The target is a thioesterase from Pseudomonadota, possibly one domain of a larger protein. The site lies across several strands and the loops beside them, and the binder was a nanobody.

Target sequence: MARIRLALPAQSLFQLTLPIRIQDINYGGHLSNSAILGLAHEARIAFLAQHGWQELNIEGCGIIMADAAIQFRAEAFHGEMLNISVGLMDAFEYGCDMFYRMVRESDAKEIALVKTALVFFDYGSRSKVAMPAAFASLIPG

Starting nanobody: EVQLVESGGGLVQAGGSLRLSCVASGITLKNNLLAWYRQPPGNERDWVATISIYETHYADSVKGRFTVSRDNAKNTLYLQMNSLEPEDTATYYCWDNAQDIWGQGTLVTVSS

Computed backbone of the complex, before any changes:
């Protein structure tokens, strides 16, 4: 079985630092795999808010997450601070990929790489819609 | 083009001081998680210091002797190195986490 490999773009659009909370910890005493997606979600919300956007309203349309991939790099623990860098790539008519690079601030250790595929969606018509031009302008190339 | 350029390296006697600079172009360093690394001759690159908007952190081997700082107006990251030891001899690299880019490095040689 081939391992998942995530190649992040070199360019980041946004960053956010979040503490690892006790609720993020599994029985093994480290950051849980599912909490990583929750931290990525917080970073996505903050990125959108920086542009005056919400997941349900980006230039009049919403987004849904079509898939996600996580590459685990190192364990992280309660009380540590994670820097989460957010980037966009792989634009297509209805969406793009959002990438998240998670680094522990205390030693610059890479903790996780995350990709979520985002699709623009009109909740009223329940259909995919074209990516708004203002959002598309943020995506390199 | 996004670039990081280190400077300030050179030859210094043990016990001396140097100040390294890392100037960014094509990006702003403001509020970024930034780090200094060093690569001793024939060895792997080692983490030295990290600066964020919240805290600074140092490897045990340099704690108390090195100070990382930034000047957002000059878009520059600094490493003040005091009480240098021969073991500090290395090529020093700056790193920007947000863009995952490195400088080309500046050589520091500490003679006994």

Residues are numbered sequentially along each chain, not by an antibody scheme. All structures and outcomes were computed, not measured in the lab. Each step modified the incumbent, the best design so far, and was compared with it.

The first step was Y54F+N97D. In the binder's CDR2, Y54 lay against target T17, while N97 in CDR3 hydrogen-bonded to target N83, S85 and R101 and touched V103. Predicted binding was greatly reduced, and no reliable complex emerged. Removing a hydroxyl or replacing a hydrogen-bond donor with a charge could have been responsible.

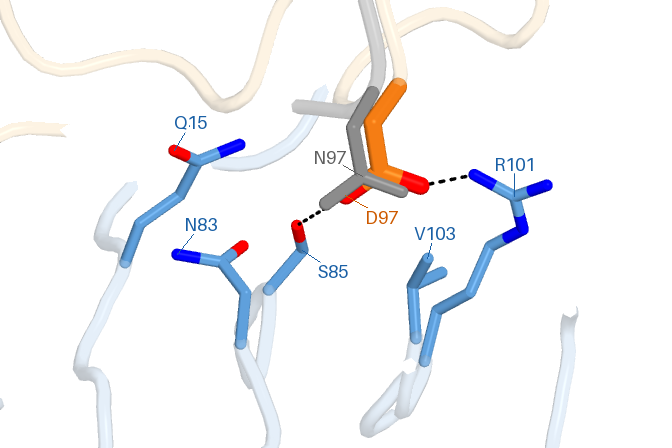
N97D (old side chain gray, new orange) with target residues Q15, N83, S85, R101 and V103 (blue). Here and below, any dashes link polar atoms that lie close in one sampled model; some don't hold up in repeat predictions, and the text doesn't count them.

Step two tried A35M+H57S+N97Q. Besides the N97 network, it involved A35 in CDR1, which grazed target A108, and H57 in CDR2, which rested on target S106. Predicted binding was sharply reduced. With no dependable model, the cause could not be located.

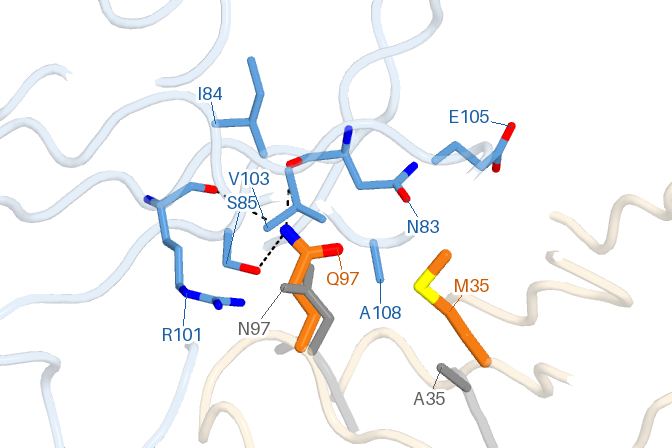
N97Q and A35M near target N83, S85, R101, V103 and A108.

Step three changed only the hydrogen-bonding asparagine, with N97I. This greatly reduced predicted binding and left the placement uncertain. Isoleucine's side chain cannot form hydrogen bonds, which the starting interface probably relied on here.

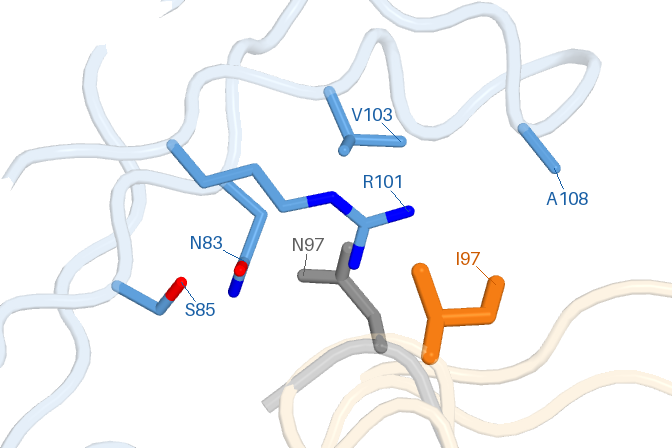
N97I among target N83, S85, R101 and V103.

In step four, A35Y+W95Q+N97L, the same asparagine changed along with two binder residues touching target A108. Predicted binding was much reduced, without a credible binding mode. Leucine shares isoleucine's limitation, though the other changes may also have mattered.

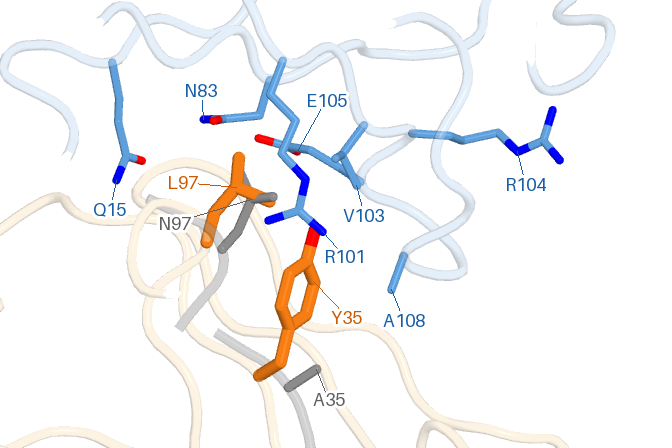
N97L and A35Y near target N83, R101, V103 and A108.

Step five was L33K+N97Y. Like N97, CDR1's L33 touched target N83 and V103, and it also reached E105. Predicted binding was steeply reduced, and the nanobody could not be placed with confidence. A charge and a bulky ring may have been hard to fit around V103.

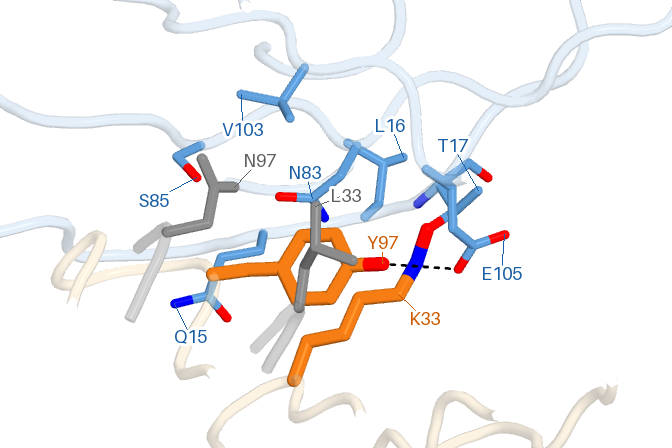
N97Y and L33K with target Q15, N83, S85, V103 and E105.

Step six, N32F+A98L, replaced a CDR1 hydrogen bond donor to target Q15 and a CDR3 alanine that brushed target A10, S12, Q15 and S85. Predicted binding was greatly reduced. No trustworthy structure showed whether the missing bond or the added bulk mattered.

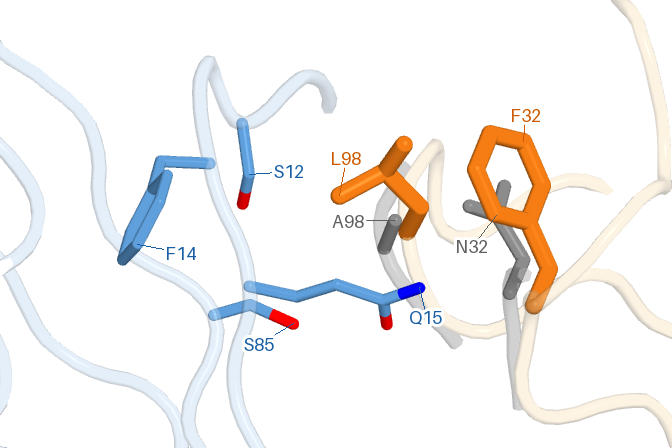
A98L and N32F beside target S12, F14, Q15 and S85.

Step seven made D100Y in CDR3, where the aspartate leaned on target R101. Predicted binding was improved, and this became the incumbent. The tyrosine spread across target L8, P9, Q11, F99 and R101, and the backbone of binder Q99 gained a hydrogen bond to R101. Covering this largely nonpolar patch apparently outweighed the loss of binder W95's contact with A108 and of the side-chain bonds from N32 to Q15 and N97 to S85.

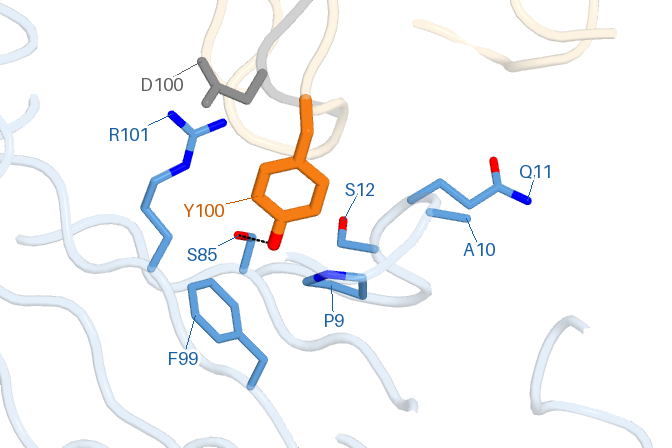
D100Y with target P9, Q11, F99 and R101.

Step eight tried L33R+N97V+Y100K, altering the binder's two residues by target N83 and V103 and its new tyrosine. Predicted binding was heavily reduced, with no convincing arrangement. One plausible cost was trading the ring for a positive charge beside target R101.

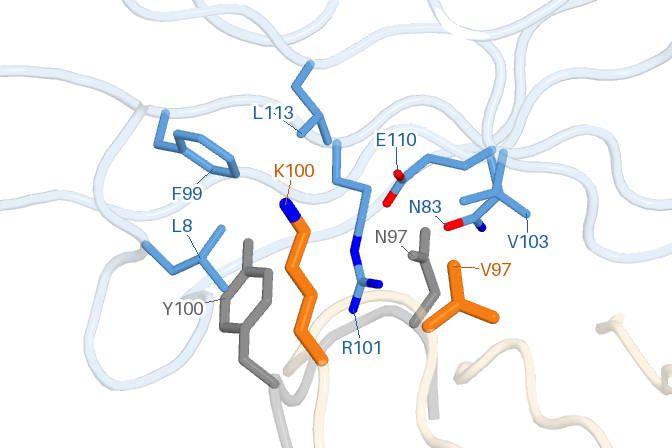
Y100K and N97V, laid onto the earlier design's pose, with target L8, N83, F99, R101 and V103.

Step nine combined Y54R+N97Q, at the binder's contact with target T17 and its bonds to N83, S85 and R101. The pair improved predicted binding and was kept. R54 hydrogen-bonded to T17 and formed a salt bridge with target E105, although binder S52 lost its bond to that glutamate. Q97 still bonded to N83 and R101 and lay against Q15, S85 and V103. Charge pairing and longer reach may both have helped.

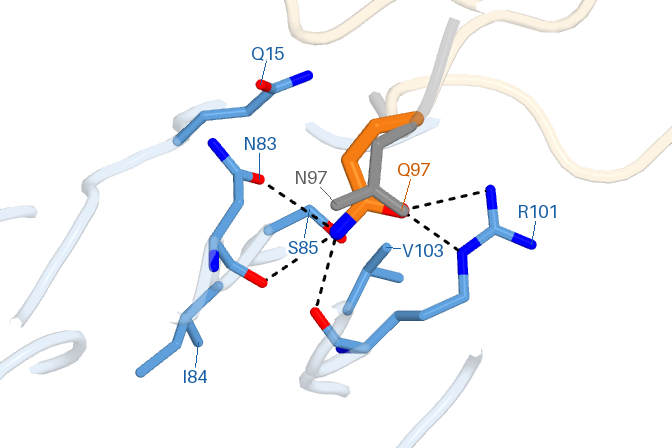
N97Q among target Q15, N83, S85, R101 and V103.

Step ten was H57Y+Q97I+A98L. Binder H57 sat on target S106, Q97 held the bonds just described, and A98 made a backbone-to-backbone bond with target S12. Predicted binding was improved, and all three were carried forward. Y57 hydrogen-bonded to E105, as did S52 once more. I97 nestled against Q15, N83, S85 and V103, retaining a backbone bond to R101, while L98 added contact with S12 and F14.

No single change could be credited. Isoleucine at 97 had greatly reduced predicted binding in the starting design, so the newer contacts around it perhaps made side-chain hydrogen bonds there dispensable.

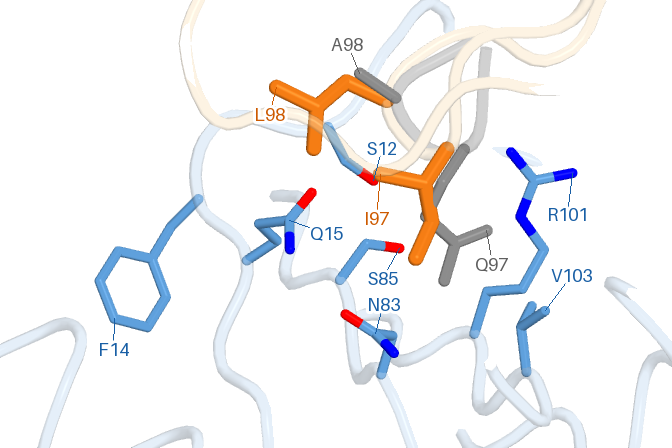
Q97I and A98L with target S12, F14, Q15, N83, S85 and V103.

Step eleven tried N32L+E55D+Y100D. Binder N32 now only skimmed target Q15, E55 in CDR2 had no consistent partner, and Y100 covered its patch and bonded to target S12. Predicted binding was greatly reduced, leaving no reliable model. Losing the tyrosine was the likeliest cause, as the other two contributed little contact.

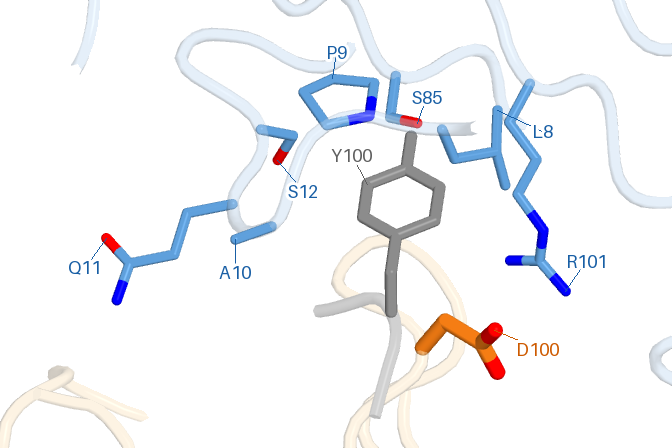
Y100D beside target L8, P9, Q11, S12 and R101.

In step twelve, R54Y replaced the arginine linking target T17 and E105. Predicted binding was sharply reduced. The tyrosine found no lasting contact, and the hydrogen bonds from binder Y57 to E105 and from L33's backbone to Q15 disappeared. The arginine's charge and reach seem to have steadied its neighbors too.

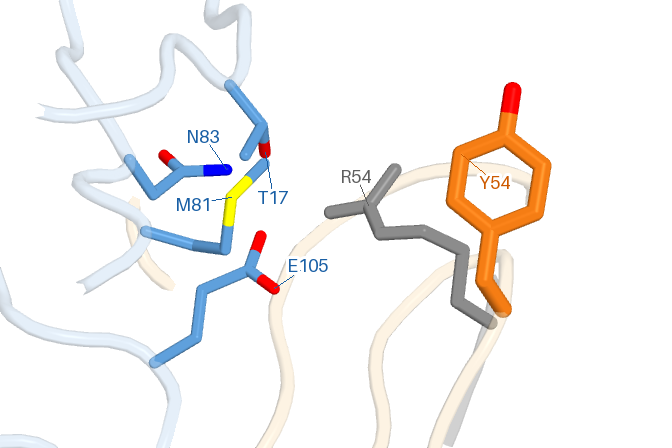
R54Y with target T17, M81, N83 and E105.

Step thirteen, L98M, exchanged the leucine lying on target S12 and F14. Predicted binding was essentially unchanged, so the incumbent stayed. Methionine kept the backbone bond to S12 and also touched L13 and Q15, suggesting that either medium-sized nonpolar side chain served.

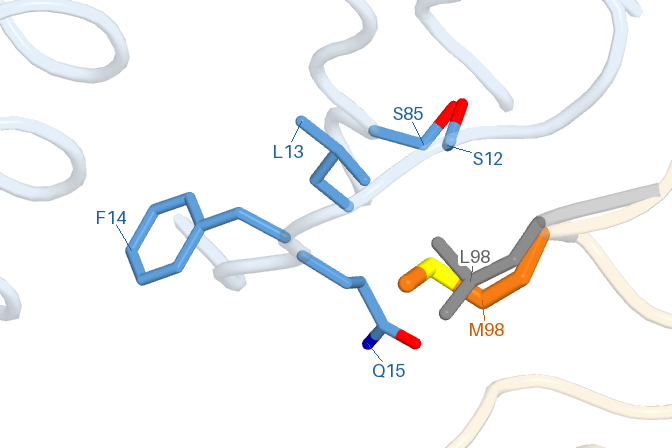
L98M along target S12, L13, F14 and Q15.

Step fourteen paired N32S+L98W, at the binder's faint contact with Q15 and that same leucine. Predicted binding was much reduced. Serine stayed peripheral, while tryptophan reached toward target L8, P9, F99 and R101, giving up F14 and the backbone bond to S12. Binder R54 and Q99 lost their bonds to T17 and Q11. The large ring probably disturbed the fit by intruding on the patch Y100 used.

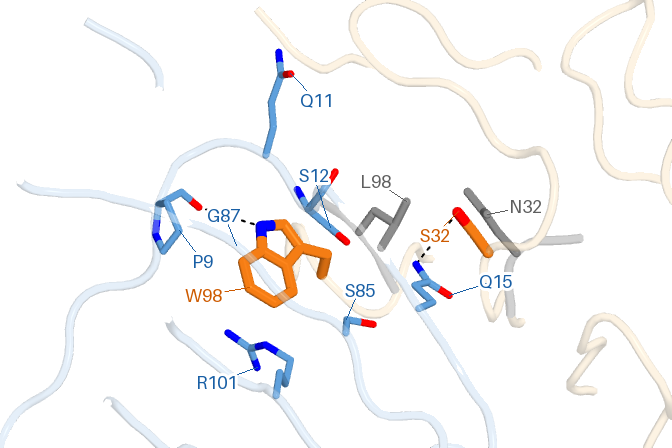
L98W and N32S with target P9, Q11, S12, Q15 and R101.

Step fifteen, I97T+L98T+Y100Q, put polar residues at the CDR3 positions covering target V103, F14 and F99, respectively. Predicted binding was greatly reduced, and the nanobody shifted. T97 touched only V103, T98 made just a backbone bond to S12, and Q100 met only A10 and R101. The smaller side chains likely covered too little surface.

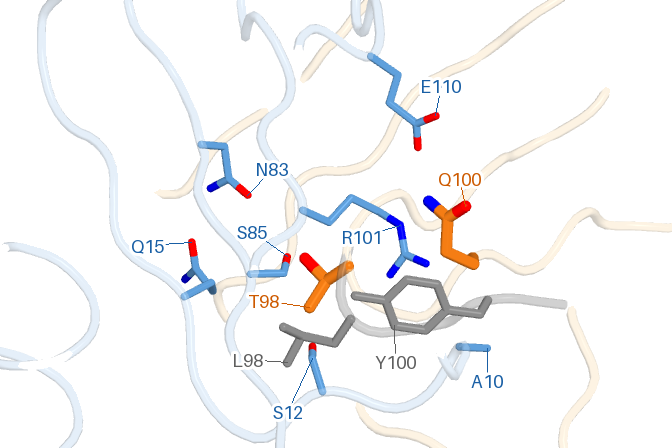
Y100Q and L98T near target A10, S12, Q15 and R101.

The best design was the incumbent from step ten, carrying Y54R+H57Y+N97I+A98L+D100Y. Its modelled interface was confident, and its predicted binding was greatly improved over the start.

Final nanobody: EVQLVESGGGLVQAGGSLRLSCVASGITLKNNLLAWYRQPPGNERDWVATISIRETYYADSVKGRFTVSRDNAKNTLYLQMNSLEPEDTATYYCWDILQYIWGQGTLVTVSS

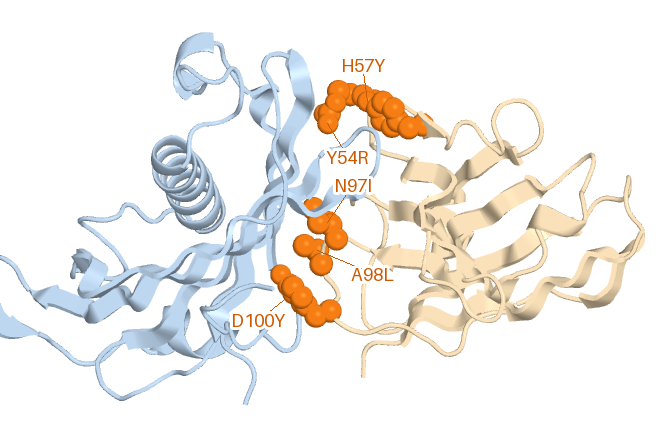
The final complex, with the target pale blue, the binder pale orange and side chains that differ from the start as orange spheres.

Against this target, the predictions favor nonpolar coverage from CDR3 and polar partners from CDR2. In CDR3, that means tyrosine at binder position 100 over target L8, P9, F99 and R101, and leucine or methionine at 98 beside F14, with backbone bonds to S12 and R101. Position 97 depends on context: isoleucine suited V103 and its neighbors once the surrounding contacts were in place. In CDR2, arginine at 54 bridges T17 and E105, with S52 and Y57 also bonding to E105. Binder L33, Y37 and W47, retained throughout, complete the interface at Q15, A108 and the S106–D107 loop.

The predictions disfavor giving up that arginine or, in the combinations tried, placing a charge at 33 or 100, tryptophan at 98, or smaller polar residues across CDR3's contact surface.